Designing a minibinder against a CIA30 domain

A site made of beta strands and glycine-rich loops poses an awkward chemical problem. Its exposed backbone groups are already content in water, so a binder must offer them well-aligned hydrogen bonds while also covering the greasy side chains in between. Here that site belonged to an NADH:ubiquinone oxidoreductase intermediate-associated protein 30 (CIA30) domain-containing protein from Gammaproteobacteria.

Target sequence: MGGRSSGNVRQQEDALVFSGNLSLANNGGFASVEFKLLRPLASATIEQLILNVIADGRRYQLRLKTAYLPQGVAYVAEFTPQKHRYDYAFTLADFTGRYRGRSVLNLPALNFADVTHVGIMLADKTAGPFQITLYSLSVGMK

Starting binder, 64 residues: MKRKSINLKIDISIYLDDDDPDRVIIVRFLEGGRAIVIVKEGNKKKKYDIPESELNDLFDKIKI

Computed backbone of the complex, before any changes:
């Protein structure tokens, strides 16, 4: 409520740009975008998720939610997208359960087919400008 | 390996400084260079239908 971070989205040709300024003031320090999936990602044969992005070298979280998770809980994988366009790949093993930044044990095993929301969050505890340009999210299937 | 892209442009929620805020900003990009922005705040809801070129100005205006 009292945080001072800013952020916006815009599209640029075929990419989505999420950018702004992270502020640690007033217990802030979080900026995220979340996409509700229109359809399940695919069948249970998905081997990996692939993000094609350009960013700023800051540490972001890829966050996945399912219908059975309690509010505030997500499966999280961290990555550090660089200033050149690159594919970042994530397997099931890359994700750990988190509740508002804390590790959570005993969650059901993640299955990509159960995902209802995909999010990208910046909360690396560093104030300053940020930008991540998302060209695509893809699934890799065997 | 076979790859398939996922469409993420339908409804995009923005969260700033709170995982469960009283205020949520939702953006939907439309054809023709327009966007819908929905600002939810408690039980109140305000909807804007604007050109994409005006999004930055709107975001500046609706910040807390």
């Amino acid at each position: 409520m009292g945080g001072r971070s800013s952020g916006n989205v815009r599209q640029q040709e075929d990419a989505l740009v999420f950018s702004g300024n992270l502020s640690l003031a007033n217990n802030g320090g979080f900026a995220s975008v979340e996409f509700k999936l229109l359809r399940p990602l695919a069948s249970a044969t998905i081997e990996q998720l692939i993000l094609n992005v350009i960013a700023d070298g800051r540490r972001y979280q890829l966050r996945l939610k399912t219908a059975y998770l309690p509010q505030g809980v997500a499966y999280v994988a961290e990555f550090t997208p660089q200033k050149h366009r690159y594919d970042y790949a994530f397997t099931l093993a890359d994700f750990t359960g988190r509740y508002r930044g804390r590790s959570v044990l005993n969650l059901p095993a993640l299955n990509f087919a159960d995902v209802t929301h995909v999010g990208i969050m910046l909360a690396d505890k560093t104030a300053g400008p940020f930008q991540i340009t998302l060209y695509s999210l893809s699934v890799g299937m065997k | 390996m076979k790859r398939k892209s996922i469409n993420l442009k339908i409804d995009i929620s923005i969260y700033l400084d709170d995982d469960d805020p009283d205020r949520v900003i939702i953006v939907r990009f439309l054809e023709g260079g327009r966007a819908i922005v929905i600002v939810k705040e408690g039980n109140k809801k305000k909807k804007y239908d604007i050109p994409e070129s005006e999004l930055n100005d709107l975001f500046d205006k609706i910040k807390i």

All the complexes were modelled, and every binding outcome is a prediction drawn from them, not a measurement. At the start, the binder's first strand paired with the target's C-terminal strand, and its second ran along target Ser32 to Glu34. Each round altered the best design so far, called the reference.

Round 1. Change: Asp17Asn. Predicted effect on the binder's hold: looser. Binder Asp17, just past the second strand, had hydrogen-bonded to the backbone of target Arg4, Ser5, Gly29 and Phe30. Asparagine only grazed Phe30. A carboxylate can accept bonds from several backbone NH groups at once, and a neutral amide probably could not fill that role.

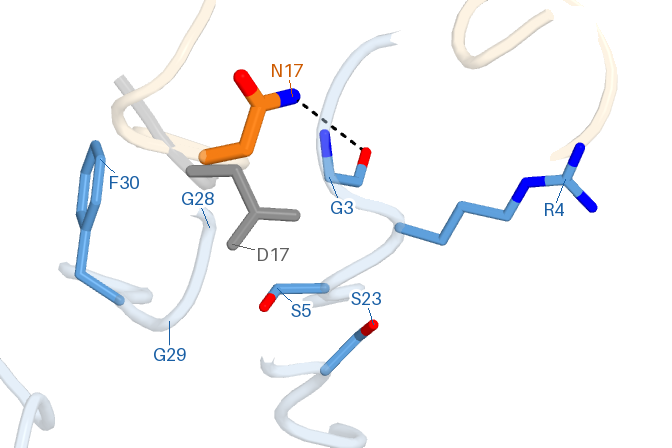
Asp17Asn near target Arg4, Ser5, Gly29 and Phe30, with the old side chain gray, the new one orange and target residues blue. Dashes in these pictures mark polar contacts in a single prediction; the text counts only contacts that most of the models share.

Round 2. The Asp17Thr and Phe29Tyr variant was predicted to bind worse. Thr17 traded the aspartate's network for backbone pairing with target Ser32, and the binder settled differently. On its third strand, Tyr29 hydrogen-bonded to target Gln11 but gave up phenylalanine's broad contact with Val9, Arg10 and Leu16. Either loss could have mattered.

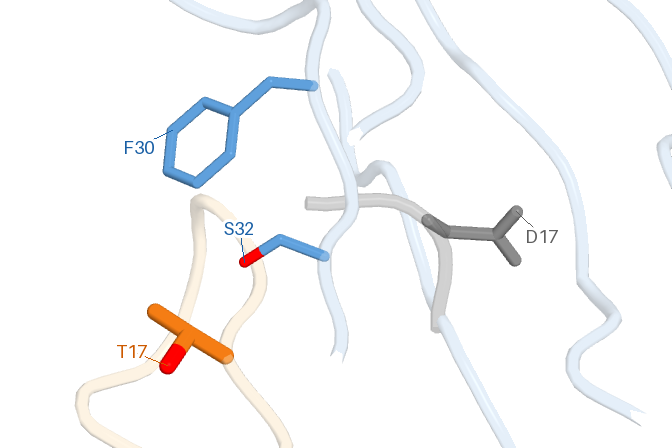
Asp17Thr near target Phe30 and Ser32, with the old binder laid onto the new pose.

Round 3. Lys9Tyr was evaluated next, and the result was a tighter predicted binder than the reference. In the loop between the binder's first two strands, lysine had hydrogen-bonded to target Gln11, whereas tyrosine lay against target Phe35. Covering an aromatic surface was plausibly worth more than a polar bond competing with water. This became the reference.

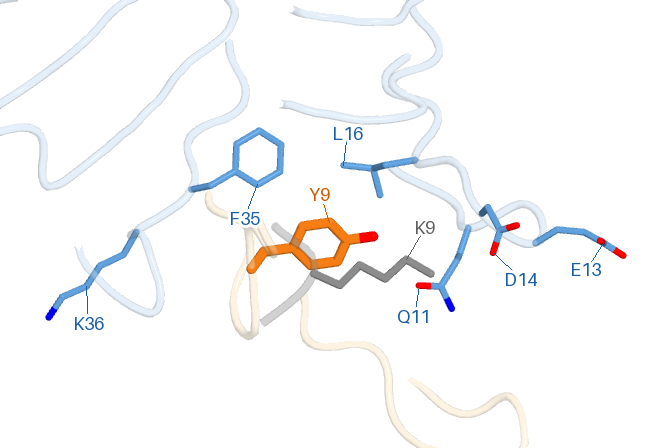
Lys9Tyr with target Gln11, Phe35 and Lys36.

Round 4. Ile6Leu, Leu8Arg and Glu52Asp on the binder left predicted binding about flat. Leu6 preserved the hydrophobic contacts with target Leu41 and Val139. Arg8 left target Phe35 and Leu137, but new backbone bonds to target Lys36 and Leu38 may have compensated. Helix position 52 had hardly reached the target anyway. The reference stayed.

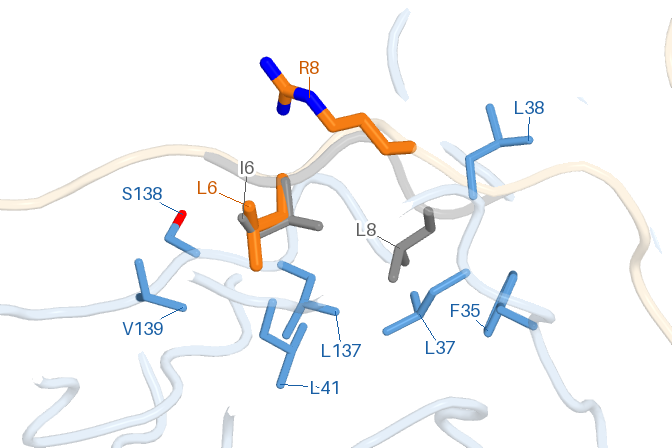
Ile6Leu and Leu8Arg among target Phe35, Leu38, Leu41, Leu137 and Val139.

Round 5. Change: Lys2Leu with Asp17Val. Predicted effect on the hold: far looser. The model could not place this binder reliably, so no new contacts could be read. Lys2 had bonded to target Met141 through its backbone, which leucine could also do, making the missing carboxylate the likelier culprit.

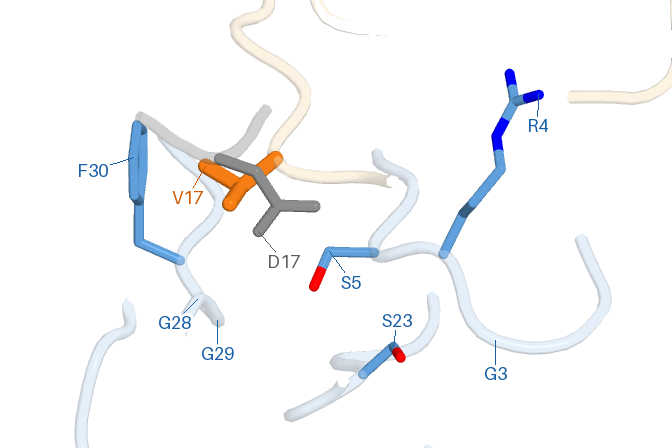
Asp17Val with target Arg4, Ser5, Gly29 and Phe30.

Round 6. The Tyr15Pro variant bound worse in the prediction. Binder Tyr15 had paired its backbone with target Ser32, and proline, having no backbone NH, lost that link. Its neighbor Leu16 also slipped off target Ser6 and Ala31, suggesting that the disturbance spread along the strand.

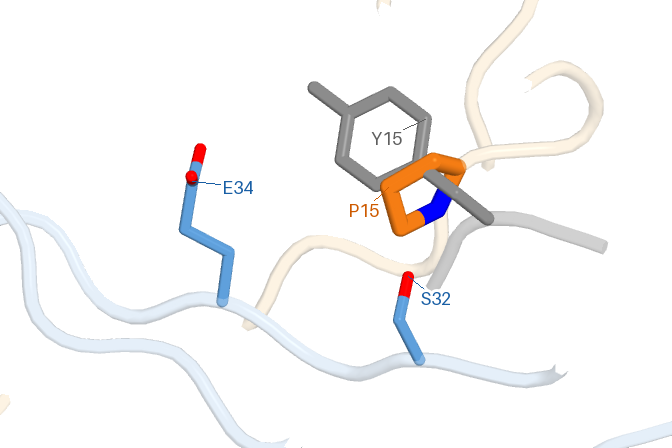
Tyr15Pro beside target Ser32 and Glu34.

Round 7. With Asn7Asp and Ile10Lys under evaluation, the binder came out tighter than the reference in the model. Binder Asn7 had only brushed target Leu38. Asp7 rested against it, paired with its backbone and formed a salt bridge to target Arg39, while Lys10 surrendered isoleucine's contact with Leu38. The charge pair was an attractive explanation, though neither change was tested alone. Both were carried forward.

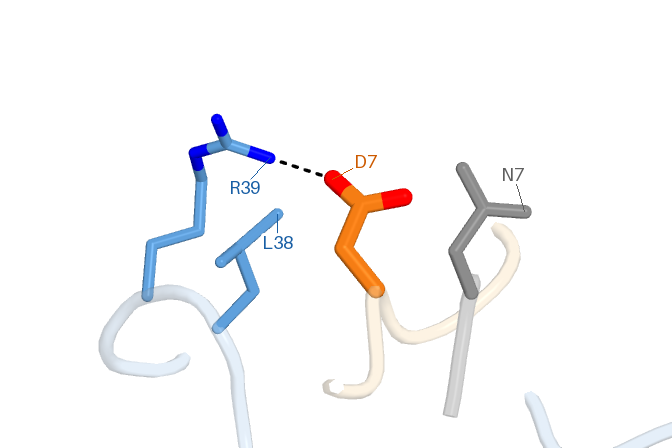
Asn7Asp with target Leu38 and Arg39.

Round 8. Ile14Met, Leu16Arg and Leu55Phe sent predicted binding down against the reference. Met14 still covered target Asn8 and Val9, and helix position 55 remained marginal. Arg16 kept target Ser6 but lost Ala31, and binder Asp17 dropped its bond to target Arg4. A long cation may have unsettled that corner, but the three effects could not be separated.

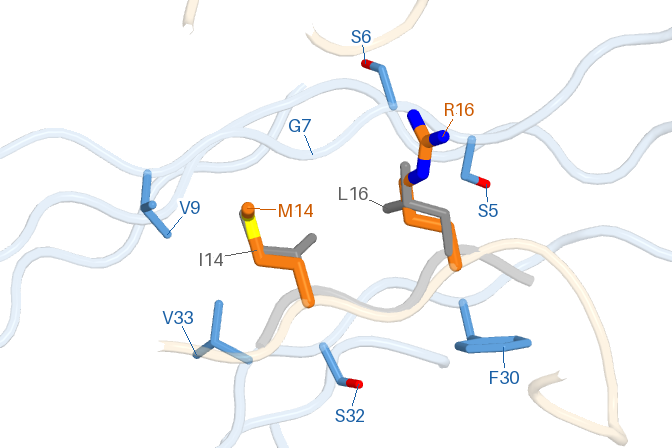
Ile14Met and Leu16Arg near target Ser6, Gly7 and Val9.

Round 9. Change: Ile6Lys, Tyr9Thr and Asn56Asp. Predicted effect on the hold: neither tighter nor looser. Lys6 abandoned the hydrophobic patch around target Leu37, Leu41 and Val139 for a salt bridge with target Asp14, and the binder repositioned. Tyr9, which by then lay along target Lys36 to Leu38, gave way to a threonine touching Phe35 and bonding to the Lys36 backbone. Position 56 still only skimmed target Asn8. The new arrangement apparently offset what was lost, but was not kept.

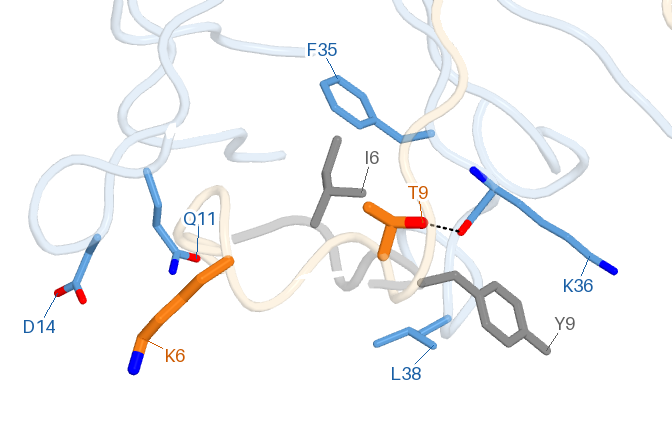
Ile6Lys and Tyr9Thr near target Asp14, Phe35 and Lys36, with the old binder laid onto the new pose.

Round 10. The Asp7Asn, Asp19Asn and Phe59Leu variant was expected to bind worse. Asn7 lost target Leu38 and the Arg39 salt bridge, while position 19 had no consistent contact before or after. In the binder's helix, Leu59 exchanged phenylalanine's packing against target Asn8 for a backbone hydrogen bond and contact with Val9. Positions 7 and 59 were both suspects.

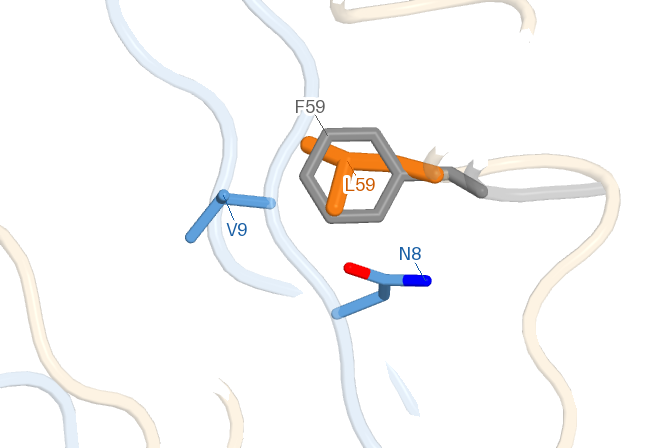
Phe59Leu near target Asn8 and Val9, with the old binder laid onto the new pose.

Round 11. Evaluating Leu16Phe with Asp17Leu gave a far looser predicted binder. Phe16 spread across target Ser5 to Gly7, but Leu17 made only glancing contact with target Phe30. A hydrocarbon side chain cannot accept hydrogen bonds, and the ring next door seemingly did not make up for that.

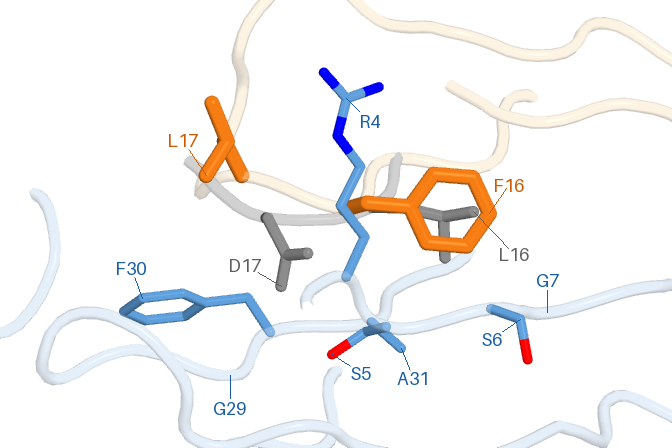
Leu16Phe and Asp17Leu among target Ser5, Ser6, Gly7 and Phe30.

Round 12. Arg3Leu and Asp17Asn on the binder drove predicted binding far down. Arg3, on the first strand, had lain against target Ile50 and formed a salt bridge with Asp87. Leucine did neither, and binder Met1 came loose too. Asn17 retained the backbone pairing with target Phe30 but not the wider network. The drop exceeded that for Asp17Asn alone, hinting that Arg3 contributed, although the reference had since changed.

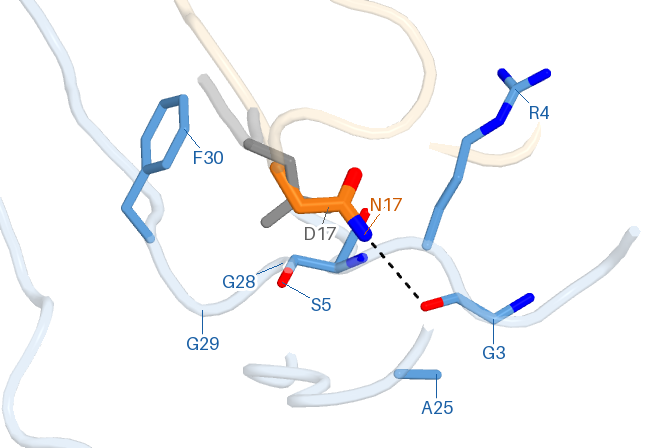
Asp17Asn with target Arg4, Ser5, Gly29 and Phe30.

Round 13. Change: Phe59Leu alone. Predicted effect on the hold: far looser. Leucine again bonded to target Asn8 through the backbone and touched Val9, while binder Val27 and Phe29 both lost Val9. The ring may have organized the packing around this target strand. The contacts did not explain why this change fared worse alone than in round 10.

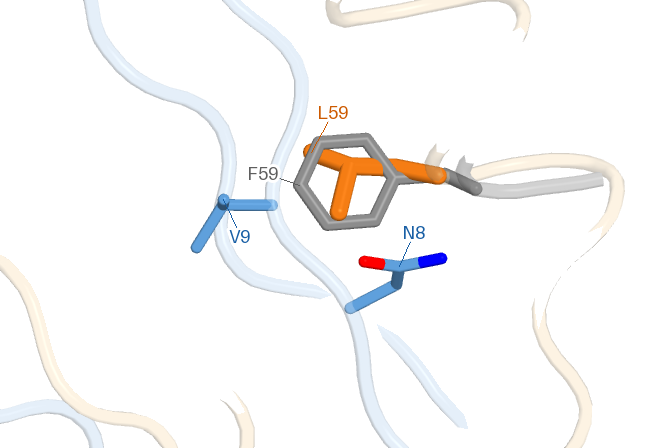
Phe59Leu beside target Asn8 and Val9, with the old binder laid onto the new pose.

Round 14. The Asp11Gln and Tyr15His variant bound far worse in the model. Loop residue 11, previously just skirting target Glu34, gained backbone pairing with target Lys36. His15 kept the bond to target Ser32 but lost tyrosine's contact with Glu34, and binder Leu8 left target Leu137. These modest differences did not readily account for so large a drop.

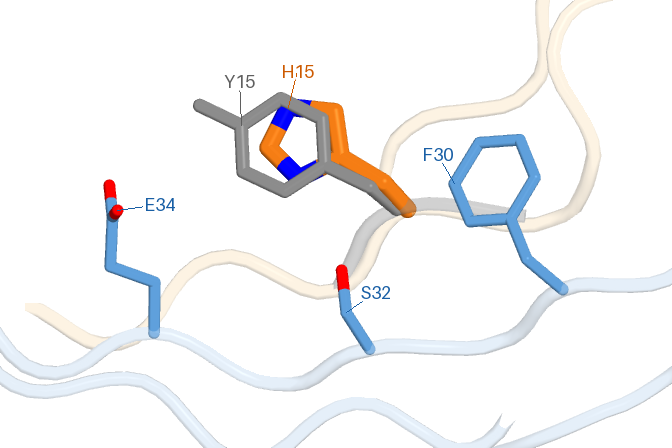
Tyr15His with target Phe30, Ser32 and Glu34.

Round 15. Lys4Ala, Ser5Leu and Glu52Met were evaluated together, yielding a much looser predicted binder. Ala4 kept its backbone bond to target Val139 but no longer reached Met141, while Leu5 gained contact with target Ser136. Met52 lost the hydrogen bond that glutamate was by then making to target Gln11. Binder Phe29 also left target Val9 and Arg10, so the damage may have been shared.

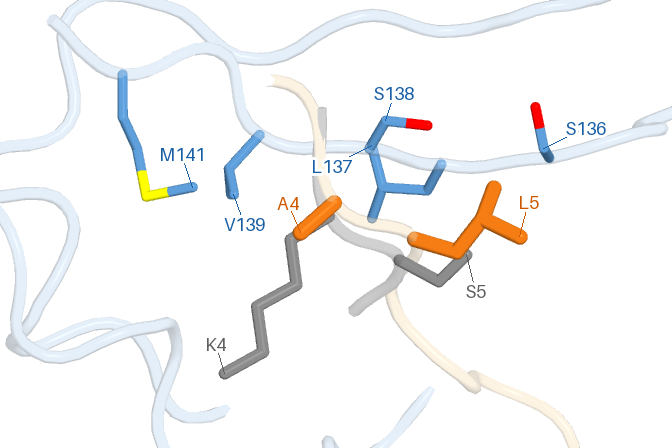
Lys4Ala and Ser5Leu along target Ser136 to Val139 and Met141.

Round 16. Arg3Leu, Phe29Ser and Phe59Ala put predicted binding far below the reference. Leu3 touched target Leu41 instead of Ile50 and Asp87, Ser29 made no lasting contact, and Ala59 offered target Asn8 only a backbone bond. The binder moved, probably because a salt bridge and two rings disappeared at once.

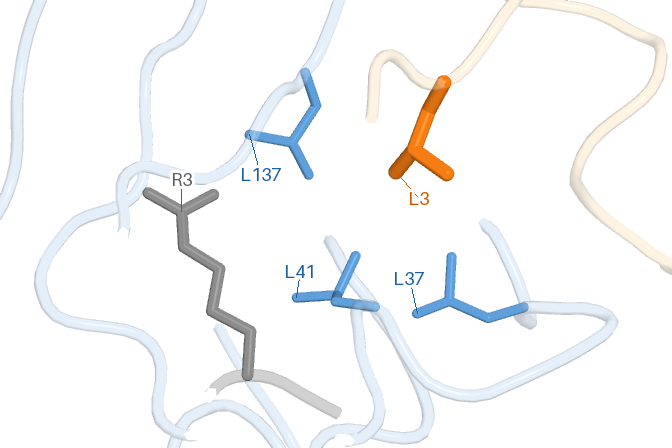
Arg3Leu near target Leu37, Leu41 and Leu137, with the old binder laid onto the new pose.

Round 17. Change: Leu16Ala. Predicted effect on the hold: about the same. Alanine still touched target Ser6 and Ala31 and added Ser5, so a methyl group seemed sufficient against these small residues. The reference kept its leucine.

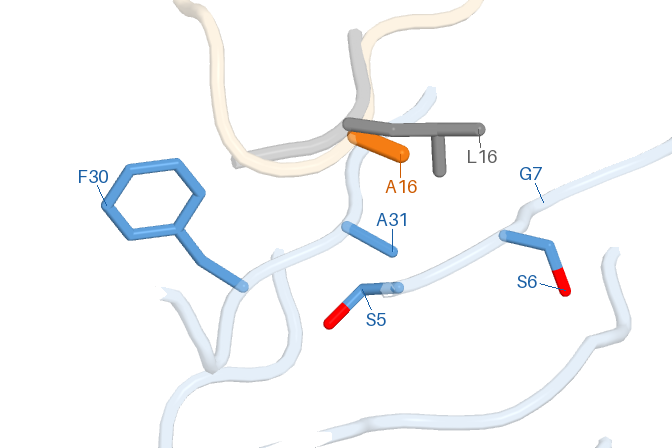
Leu16Ala among target Ser5, Ser6 and Ala31.

Round 18. The Ser5Glu, Glu41Asp and Asn56Asp variant was predicted to bind better and became the reference. Glu5 reached target Ser136, where serine had only grazed Leu137 and Ser138. In the helix, Asp56 turned a faint contact with target Asn8 into a hydrogen bond, while position 41 stayed off the interface. No single change could take the credit, and Asp56 had made no such bond in round 9.

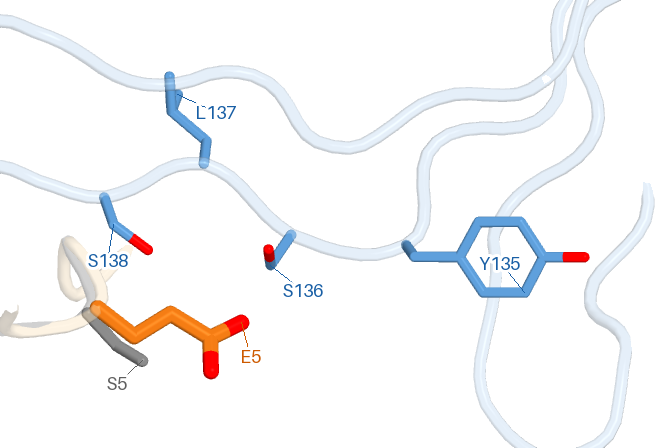
Ser5Glu beside target Ser136, Leu137 and Ser138.

That design was the best overall. It carried Ser5Glu, Asn7Asp, Lys9Tyr, Ile10Lys, Glu41Asp and Asn56Asp, had a confidently modelled interface, and was predicted to bind far better than the start.

Final binder: MKRKEIDLYKDISIYLDDDDPDRVIIVRFLEGGRAIVIVKDGNKKKKYDIPESELDDLFDKIKI

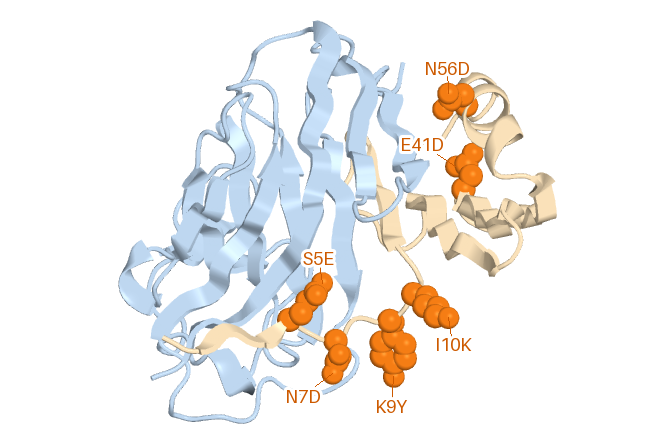
The final complex, with the target pale blue, the binder pale orange and side chains that differ from the start as orange spheres.

For this target, the predictions favored a binder that paired with the strand backbones and placed an aspartate at position 17 among the target's glycine-rich loops. Every variant that replaced it fared worse, even with asparagine. They also favored aromatic side chains, with Phe59 against target Asn8, Tyr9 along target Lys36 to Leu38 and, less directly, Phe29 over target Val9. Combined changes pointed to binder Arg3 facing target Asp87, binder Asp7 facing target Arg39, and hydrogen-bond acceptors at 52 and 56 for target Gln11 and Asn8.

Hydrophobic residues at binder positions 6 and 8 suited the patch around target Leu137, though alternatives broke even, and position 16 needed little bulk. The things to avoid, by these predictions, were neutral side chains at 17, proline in the pairing strand, smaller aliphatic residues at 59, and giving up established salt bridges.